# Mutations in an antibody Fv against a DUF7480 domain-containing protein

Target, a DUF7480 domain-containing protein: MVLRRGITRGMLLLASLLALTGCPGSGDRLRPDETTSVRRTANNEVCFAVHNAQDYQPVFISINPRAIPPSKQKYFLRPPLTVKDAQLCIPSSFYTFASDGQFIVKYILKSRTQSVPTRSVVVGVEVSKGEIYAFPLANNEITR

Starting binder, with VH and VL each numbered sequentially: VH: QVQLQESGPGLVKPSQTLSLTCSFSGFSASNSNTLIGWIRQPSGKGLEWLAYIYLDGEKHYNPSLKSRLTISKDTSKNQVSLKITSVTAADTAVYFCARGNGFFFDYWGQGTLVTVSS VL: DIQMTQSTSSLSASVGDRVTITCRASQRIETPVAWYQQKPGKAVKLLIYYDVVLASGVPSRFSGSGSGTDYTLTISSLQQEDFATYFCQQSQNDRYTFGQGTKLEIK

The predicted pose of the binder on its target:
Amino acid sequence: MVLRRGITRGMLLLASLLALTGCPGSGDRLRPDETTSVRRTANNEVCFAVHNAQDYQPVFISINPRAIPPSKQKYFLRPPLTVKDAQLCIPSSFYTFASDGQFIVKYILKSRTQSVPTRSVVVGVEVSKGEIYAFPLANNEITR
Amino acid sequence: QVQLQESGPGLVKPSQTLSLTCSFSGFSASNSNTLIGWIRQPSGKGLEWLAYIYLDGEKHYNPSLKSRLTISKDTSKNQVSLKITSVTAADTAVYFCARGNGFFFDYWGQGTLVTVSS
Amino acid sequence: DIQMTQSTSSLSASVGDRVTITCRASQRIETPVAWYQQKPGKAVKLLIYYDVVLASGVPSRFSGSGSGTDYTLTISSLQQEDFATYFCQQSQNDRYTFGQGTKLEIK
Repeated sequence: MVLRRGITRGMLLLASLLALTGCPGSGDRLRPDETTSVRRTANNEVCFAVHNAQDYQPVFISINPRAIPPSKQKYFLRPPLTVKDAQLCIPSSFYTFASDGQFIVKYILKSRTQSVPTRSVVVGVEVSKGEIYAFPLANNEITR
Repeated sequence: QVQLQESGPGLVKPSQTLSLTCSFSGFSASNSNTLIGWIRQPSGKGLEWLAYIYLDGEKHYNPSLKSRLTISKDTSKNQVSLKITSVTAADTAVYFCARGNGFFFDYWGQGTLVTVSS
Repeated sequence: DIQMTQSTSSLSASVGDRVTITCRASQRIETPVAWYQQKPGKAVKLLIYYDVVLASGVPSRFSGSGSGTDYTLTISSLQQEDFATYFCQQSQNDRYTFGQGTKLEIK
């Protein structure tokens, strides 16, 4: 890639300062989506890795089959879910990934005790013959 | 960076059609979860939502005004337009366009004043 | 339509005060509430979405709470830059309605 040159030096010094100040001139911009890995546990839960979990906990989750139009998507405010052991696990009592197919899972994590930014996570989840996998979502399905 | 800019006529005579354009940049016009809405604020008053359009084309209108409103998009130009027919002095307001997701508007334009006066 | 009522139209406070702004829905809401700030001659700025989530760049002295019909925006220690008008907003049934606004003024 052509990104190994002097642009990075200016970005590292002044852009680091600008990035640290975050000059959020646009103001009310939503944060870019992260993605993560997914696995099924021995207890038949679907779990997402949470890197640098600290005390982040979910305040919003949306789980839908991929084909559902935006206006019909379902969501939960303050879901009864917990980040524990650097994972966000979804028990089948909360949501069942019942049939083979593709799903979009989005959640927002908020620190309970610290004044740090929230984190938005979006994961494409495919279920096939009982196995579960992450897959890349299209550009129109994520906030960059 | 996200930008939204309203464009309108400034002054419109009663009974005419008010046409507004929202030009946007800094986010994908192909994002199906994104909508552009129009909100107005008469001087010294609160905010009134008029309409919104998802960038995939789904439209929603304020029912009290629906007969007078038409919202449309031109994704090749990154524009959303609103028309309000048969305007009266009650339509004098600052008109905002705003980006949203069906629950809230996360970024607002600066607004454009439209005065309806003969 | 669901009306959002901000019973206080104007509130006077001093820098450092804890300020509470309330918003009541005419019926129970099951969709998220948002809060917005507007300063004279300025665009509206999102403060809180999904009832409790701070928008990017919003100071931690702002917080949202509530459920059902009663919603609250709290500013824990008022700063000079917080004097503005605040609006709540609901989105149930693909319709947006805003509260009438609460103007926060210097005492």

All structures and mutation effects here are inferred from computer predictions, not measured.

## VL p.Val52Ile

Does VL p.Val52Ile weaken or strengthen the binder's predicted grip?

Result: Neither; it is essentially unchanged. Isoleucine still rests against target Val59, though the pose shifts and a backbone hydrogen bond to target Lys110 disappears. The starting design remains the reference, on which each mutant is built until one outperforms it.

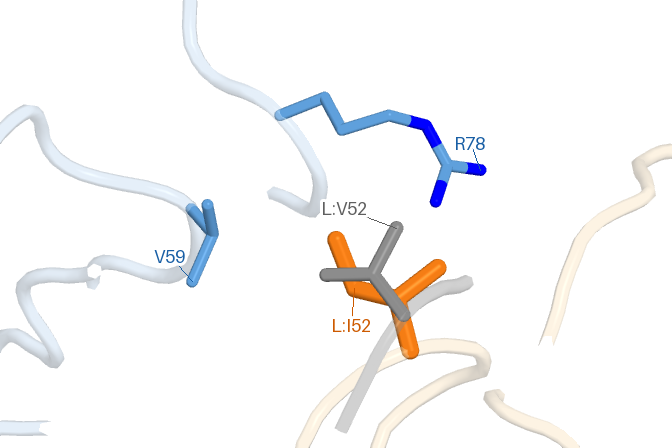
VL p.Val52Ile near target Val59 and Arg78, with the old side chain gray, the new orange and target residues blue. Throughout, dashed lines are the polar contacts of just the one model drawn; some don't hold up in repeat predictions, and the text doesn't count them.

## VH p.Glu58Pro + VH p.Phe103Arg + VL p.Val52Ala

Do these mutations improve or worsen predicted binding?

Result: They worsen it greatly. The original residues contact target Ser71, Tyr75, Val59 and Lys110. The mutant cannot be placed reliably, so its contacts offer no explanation.

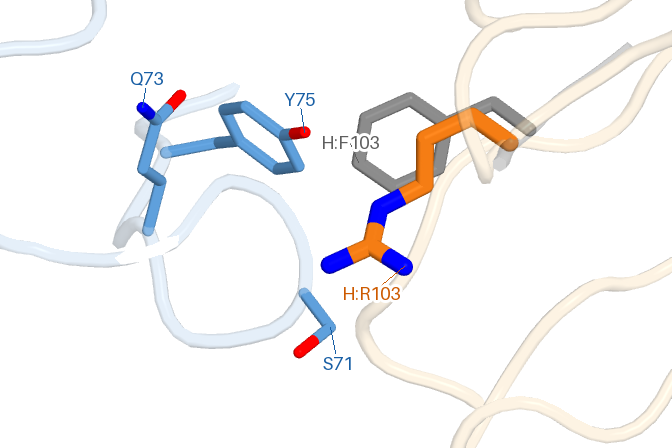
VH p.Phe103Arg with target Ser71, Gln73 and Tyr75.

## VH p.Gly102Lys

Does VH p.Gly102Lys weaken the modelled interaction?

Result: No, the modelled interaction tightens greatly, and this mutant becomes the reference. Glycine in CDR-H3 has no stable contact, whereas lysine, in a shifted pose, hydrogen-bonds to the backbone of target Pro70 and Gln73. Its long, amine-tipped side chain probably suits this loop's carbonyls.

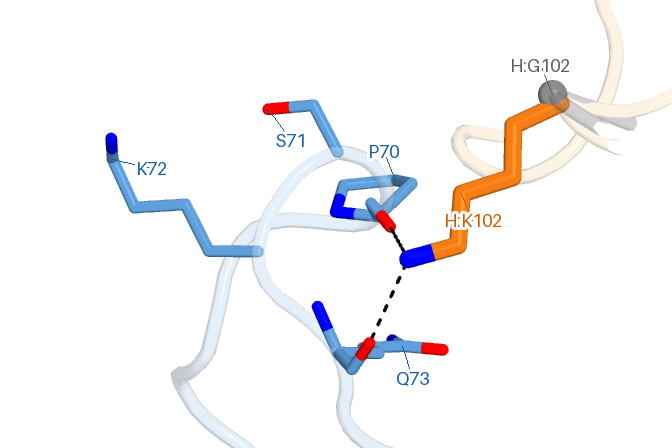
VH p.Gly102Lys beside target Pro70 through Gln73.

## VH p.Asn31Ser + VH p.Lys102Gln

How would predicted binding shift with this pair?

Result: It would likely weaken. The pose moves, VH Ser31 only grazes target Asn140, and VH Gln102 lacks lysine's hydrogen bonds. Shorter, uncharged glutamine may suit the target backbone less well, though neither mutation is tested alone.

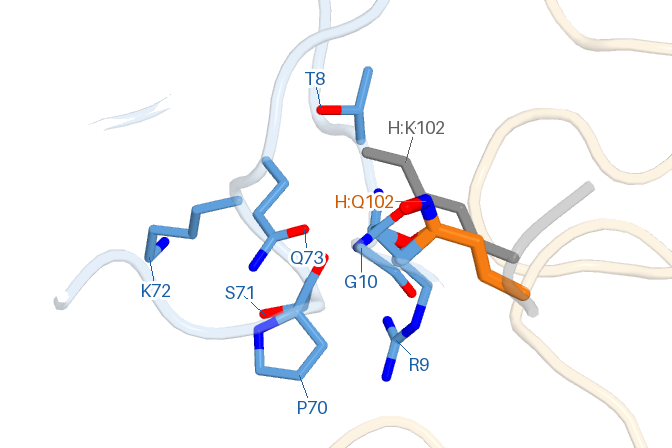
VH p.Lys102Gln near target Pro70 through Gln73.

## VH p.Ser30Gly + VH p.Phe103Tyr + VL p.Ala55Val

Does this trio weaken or strengthen the computed grip?

Result: It weakens it. VH position 30 still skims target Asn140, VH Tyr103 keeps the contact with target Tyr75, and VL Val55 sits closer against target Arg29. These contacts do not explain the decline.

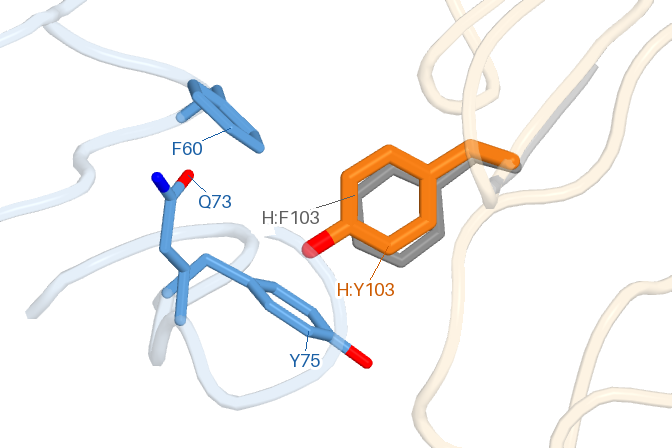
VH p.Phe103Tyr with target Phe60, Gln73 and Tyr75.

## VH p.Ser30Gln

Does VH p.Ser30Gln improve or worsen predicted binding?

Result: Neither; it looks neutral. Both residues merely brush target Asn140, suggesting that this side chain lies at the interface's edge.

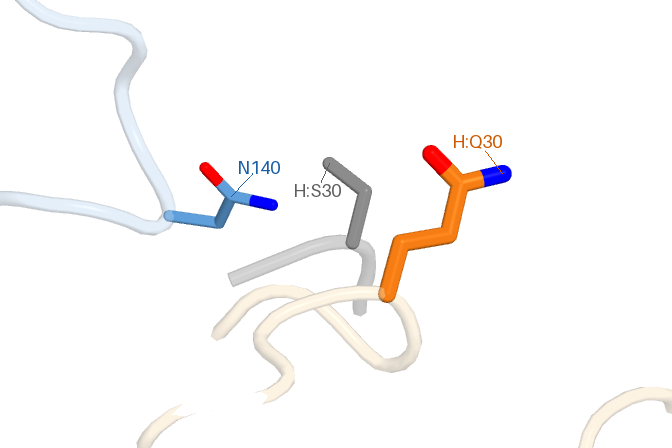
VH p.Ser30Gln beside target Asn140.

## VH p.Asn33Phe + VH p.Tyr54Met

Does this pair weaken the predicted interaction?

Result: Yes, it weakens it. VH Phe33 extends its contacts beyond target Pro70 to Gln73, Glu141 and Thr143, but VH Met54 gives up tyrosine's packing against target Pro70 and Ser71. Aromatic rings pair well with proline, so that loss may outweigh the gain.

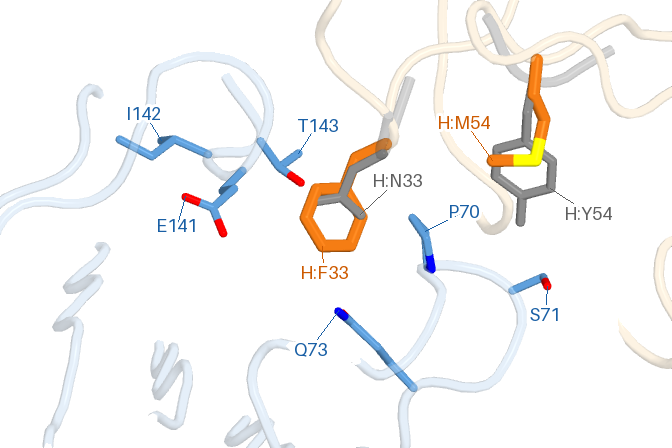
VH p.Asn33Phe + VH p.Tyr54Met with target Pro70, Ser71, Gln73, Glu141 and Thr143.

## VH p.Lys102Leu + VL p.Ser56Gln

How would modelled binding shift with these mutations?

Result: It would likely weaken. VL Gln56 adds a hydrogen bond to target Arg29, but VH Leu102 cannot reproduce lysine's bonds to the target backbone. The missing donor is a plausible cause.

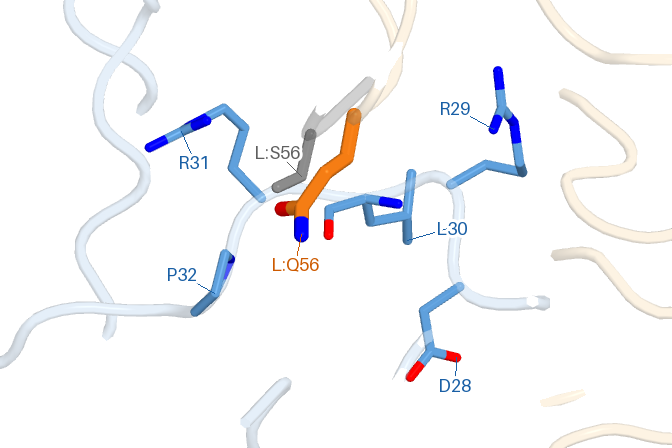
VL p.Ser56Gln near target Asp28 through Pro32.

## VH p.Tyr54Thr + VH p.Phe104Tyr

Do these mutations weaken or strengthen the predicted grip?

Result: They weaken it sharply. VH Tyr104 still lies against target Leu30, while VH Thr54 loses hold of target Pro70 and Ser71. This again suggests that the ring at VH 54 matters, although the added hydroxyl at VH 104 could also be costly.

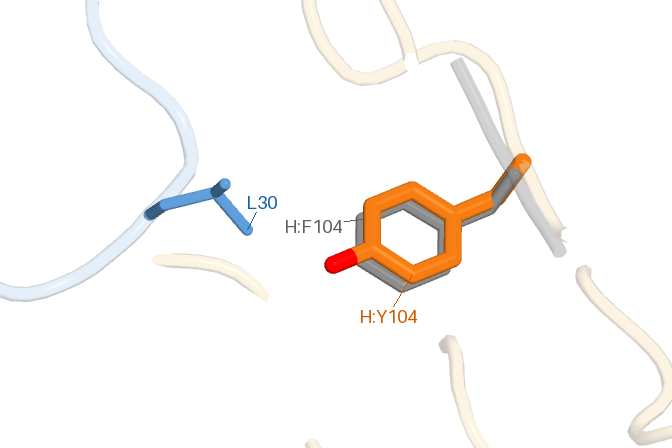
VH p.Phe104Tyr beside target Leu30.

## VL p.Tyr50Glu

Does VL p.Tyr50Glu improve or worsen computed binding?

Result: It worsens it greatly. Tyrosine in CDR-L2 covers target Phe60, Leu77 and Ile108. Glutamate keeps only the last of these and forms a salt bridge with target Lys106, apparently poor compensation for uncovering a hydrophobic patch.

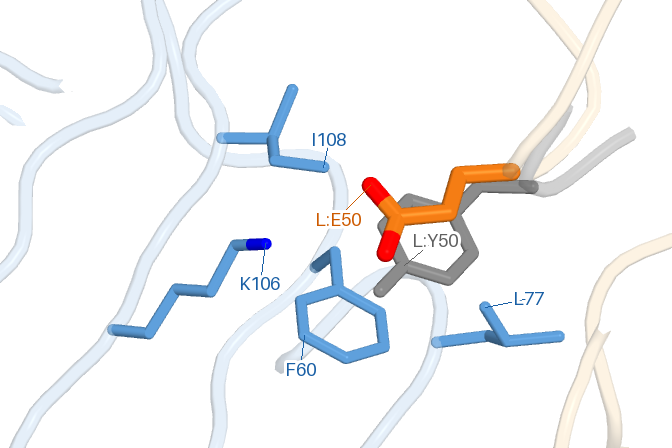
VL p.Tyr50Glu with target Phe60, Leu77, Lys106 and Ile108.

## VH p.Arg99Tyr + VL p.Glu30Asp + VL p.Val53Trp

Does this trio weaken the modelled interaction?

Result: Yes, severely, and no dependable pose emerges. In the reference, VH Arg99 grazes target Asp28, VL Glu30 hydrogen-bonds to target Tyr75, and VL Val53 nestles against target Ile108 and Thr118. Tryptophan might be too bulky there, but its effect is not isolated.

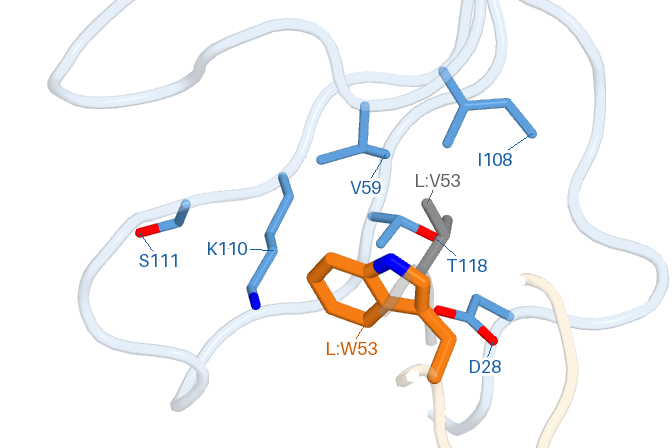
VL p.Val53Trp near target Ile108, Lys110 and Thr118.

## VH p.Ser32Tyr + VH p.Thr34Tyr

How would predicted binding shift with these two tyrosines?

Result: It would probably strengthen, and this mutant becomes the reference. Neither position makes firm contact before or after, so the benefit may be indirect. Elsewhere, VH Tyr107 gains a hydrogen bond to target Asp28, VH Asp106 meets target Arg29, and VH Lys102 moves one bond from target Pro70 to Ser71.

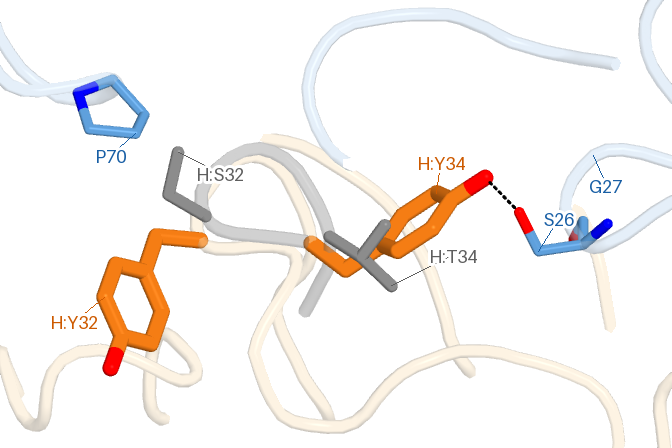
VH p.Ser32Tyr + VH p.Thr34Tyr with target Ser26, Gly27 and Pro70.

## VH p.Glu58Gln + VH p.Phe104Arg

Does this pair weaken or strengthen the expected grip?

Result: It weakens it. VH Gln58 preserves the hydrogen bond to target Ser71, but VH Arg104 loses phenylalanine's contact with target Leu30, and several other contacts lapse. A charged side chain probably suits that leucine poorly.

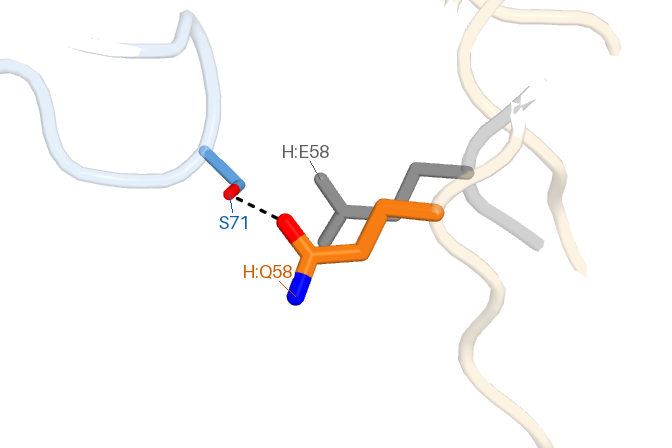
VH p.Glu58Gln beside target Ser71.

## VH p.Asn33Tyr + VH p.Glu58Asn + VL p.Tyr49Gln

Do these mutations improve or worsen predicted binding?

Result: They worsen it greatly. VH Tyr33 gains contacts, but VH Asn58 loses the hydrogen bond to target Ser71, and both VL position 49 and VH Phe104 part from target Leu30. Exposing that leucine may contribute.

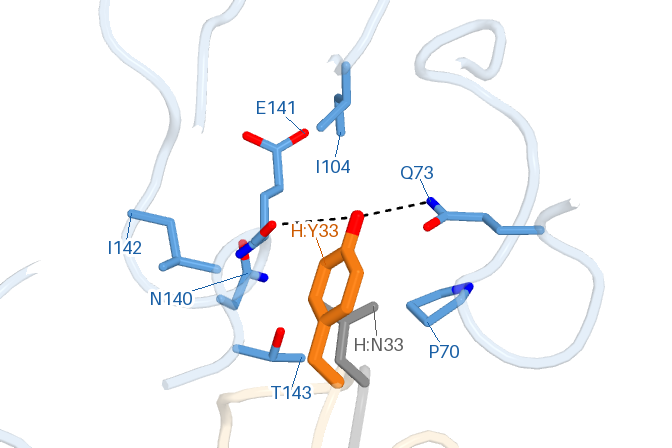
VH p.Asn33Tyr with target Pro70, Gln73, Glu141 and Thr143.

## VH p.Asn31Ser + VH p.Tyr107Arg

Does this pair weaken the computed interaction?

Result: No, it is essentially unaffected. The original residues' hydrogen bonds to target Asn140 and Asp28 disappear. New ones may compensate, linking VH Arg107 to the backbone of target Gly27, and VH Tyr32 to target Gln73 and Asn140.

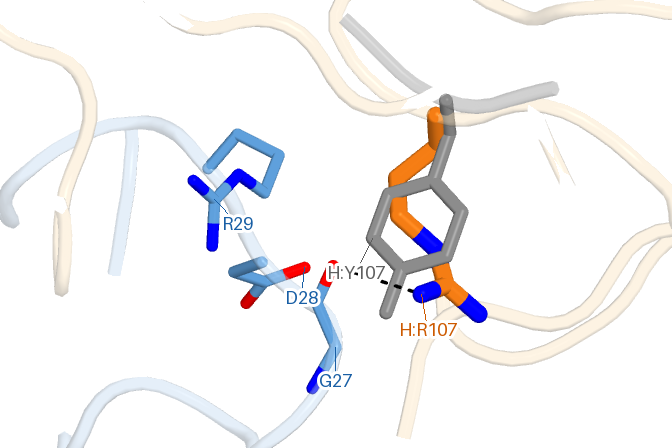
VH p.Tyr107Arg near target Gly27, Asp28 and Arg29.

## VH p.Tyr32Ile + VH p.Tyr34Arg + VH p.Lys102Arg

How would modelled binding shift with this trio?

Result: It would probably not shift. VH Ile32 engages target Asn140 as VH Asn31 releases it, and VH Arg34 only brushes target Thr143. VH Arg102 bonds to the backbone of target Pro70 and Gln73, suggesting that another long, positive donor can replace lysine.

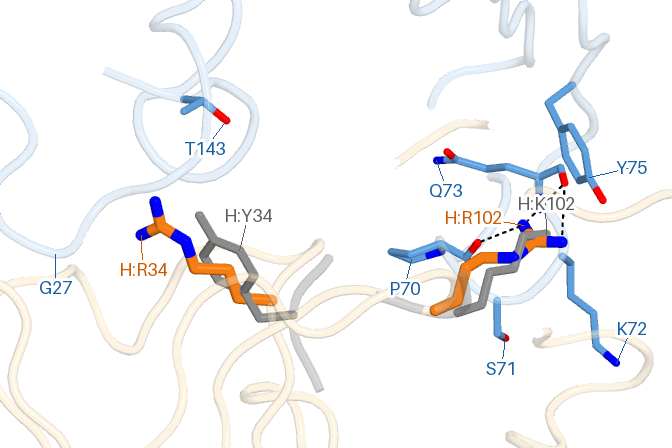
VH p.Tyr34Arg + VH p.Lys102Arg with target Pro70, Gln73, Tyr75 and Thr143.

## VH p.Asn31His + VH p.Asp56Ile + VL p.Val52Asp

Do these mutations weaken or strengthen the predicted grip?

Result: They strengthen it, and this mutant becomes the reference. VH His31 keeps a hydrogen bond to the backbone of target Asn140 and adds one to Ile142. VH Ile56 settles against target Pro70, which aspartate only grazes, while VL Asp52 trades packing for a salt bridge with target Lys110. The pose shifts and VH Tyr107 leaves target Asp28 and Arg29. Any of the three mutations may contribute.

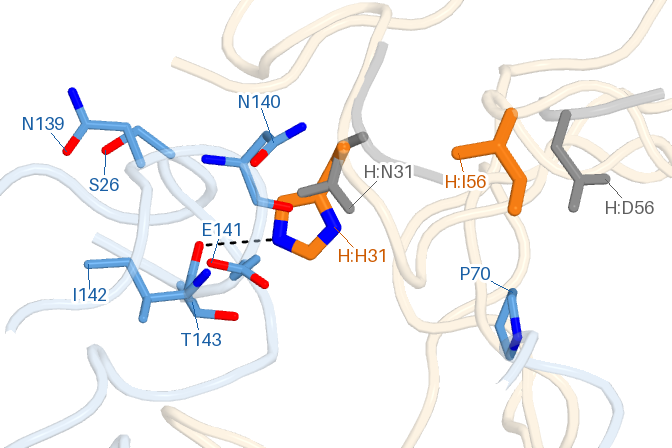
VH p.Asn31His + VH p.Asp56Ile with target Pro70, Asn140, Glu141 and Ile142.

## What the predictions favor

The best design carries VH p.Asn31His + VH p.Ser32Tyr + VH p.Thr34Tyr + VH p.Asp56Ile + VH p.Gly102Lys + VL p.Val52Asp. Its interface is confidently modelled, and its predicted binding far exceeds the starting design's.

Final sequence: VH: QVQLQESGPGLVKPSQTLSLTCSFSGFSASHYNYLIGWIRQPSGKGLEWLAYIYLIGEKHYNPSLKSRLTISKDTSKNQVSLKITSVTAADTAVYFCARGNKFFFDYWGQGTLVTVSS VL: DIQMTQSTSSLSASVGDRVTITCRASQRIETPVAWYQQKPGKAVKLLIYYDDVLASGVPSRFSGSGSGTDYTLTISSLQQEDFATYFCQQSQNDRYTFGQGTKLEIK

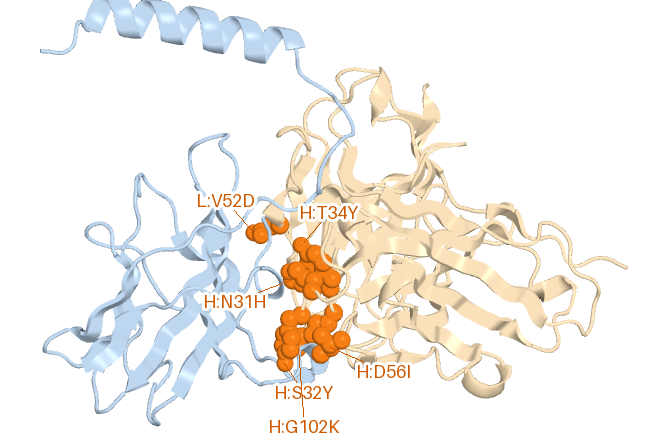
The final complex, with the target pale blue, the binder pale orange and side chains that differ from the start as orange spheres.

The predictions favor a long, positive hydrogen-bond donor at VH 102, facing the backbone of target Pro70 through Gln73. They also favor an aromatic ring at VL 50, over target Phe60, Leu77 and Ile108. Single mutations support both preferences.

Combined mutations suggest, less firmly, keeping VH Tyr54 and Ile56 against target Pro70, and VH Phe104 and VL Tyr49 around target Leu30. They also point to tyrosines at VH 32 and 34, histidine at VH 31 beside target Asn140 and Ile142, and an acid at VL 52 opposite target Lys110.

The predictions discourage glycine, glutamine or leucine at VH 102, and replacing the rings at VH 54, VH 104, VL 49 or VL 50 with nonaromatic side chains, even when new contacts form elsewhere.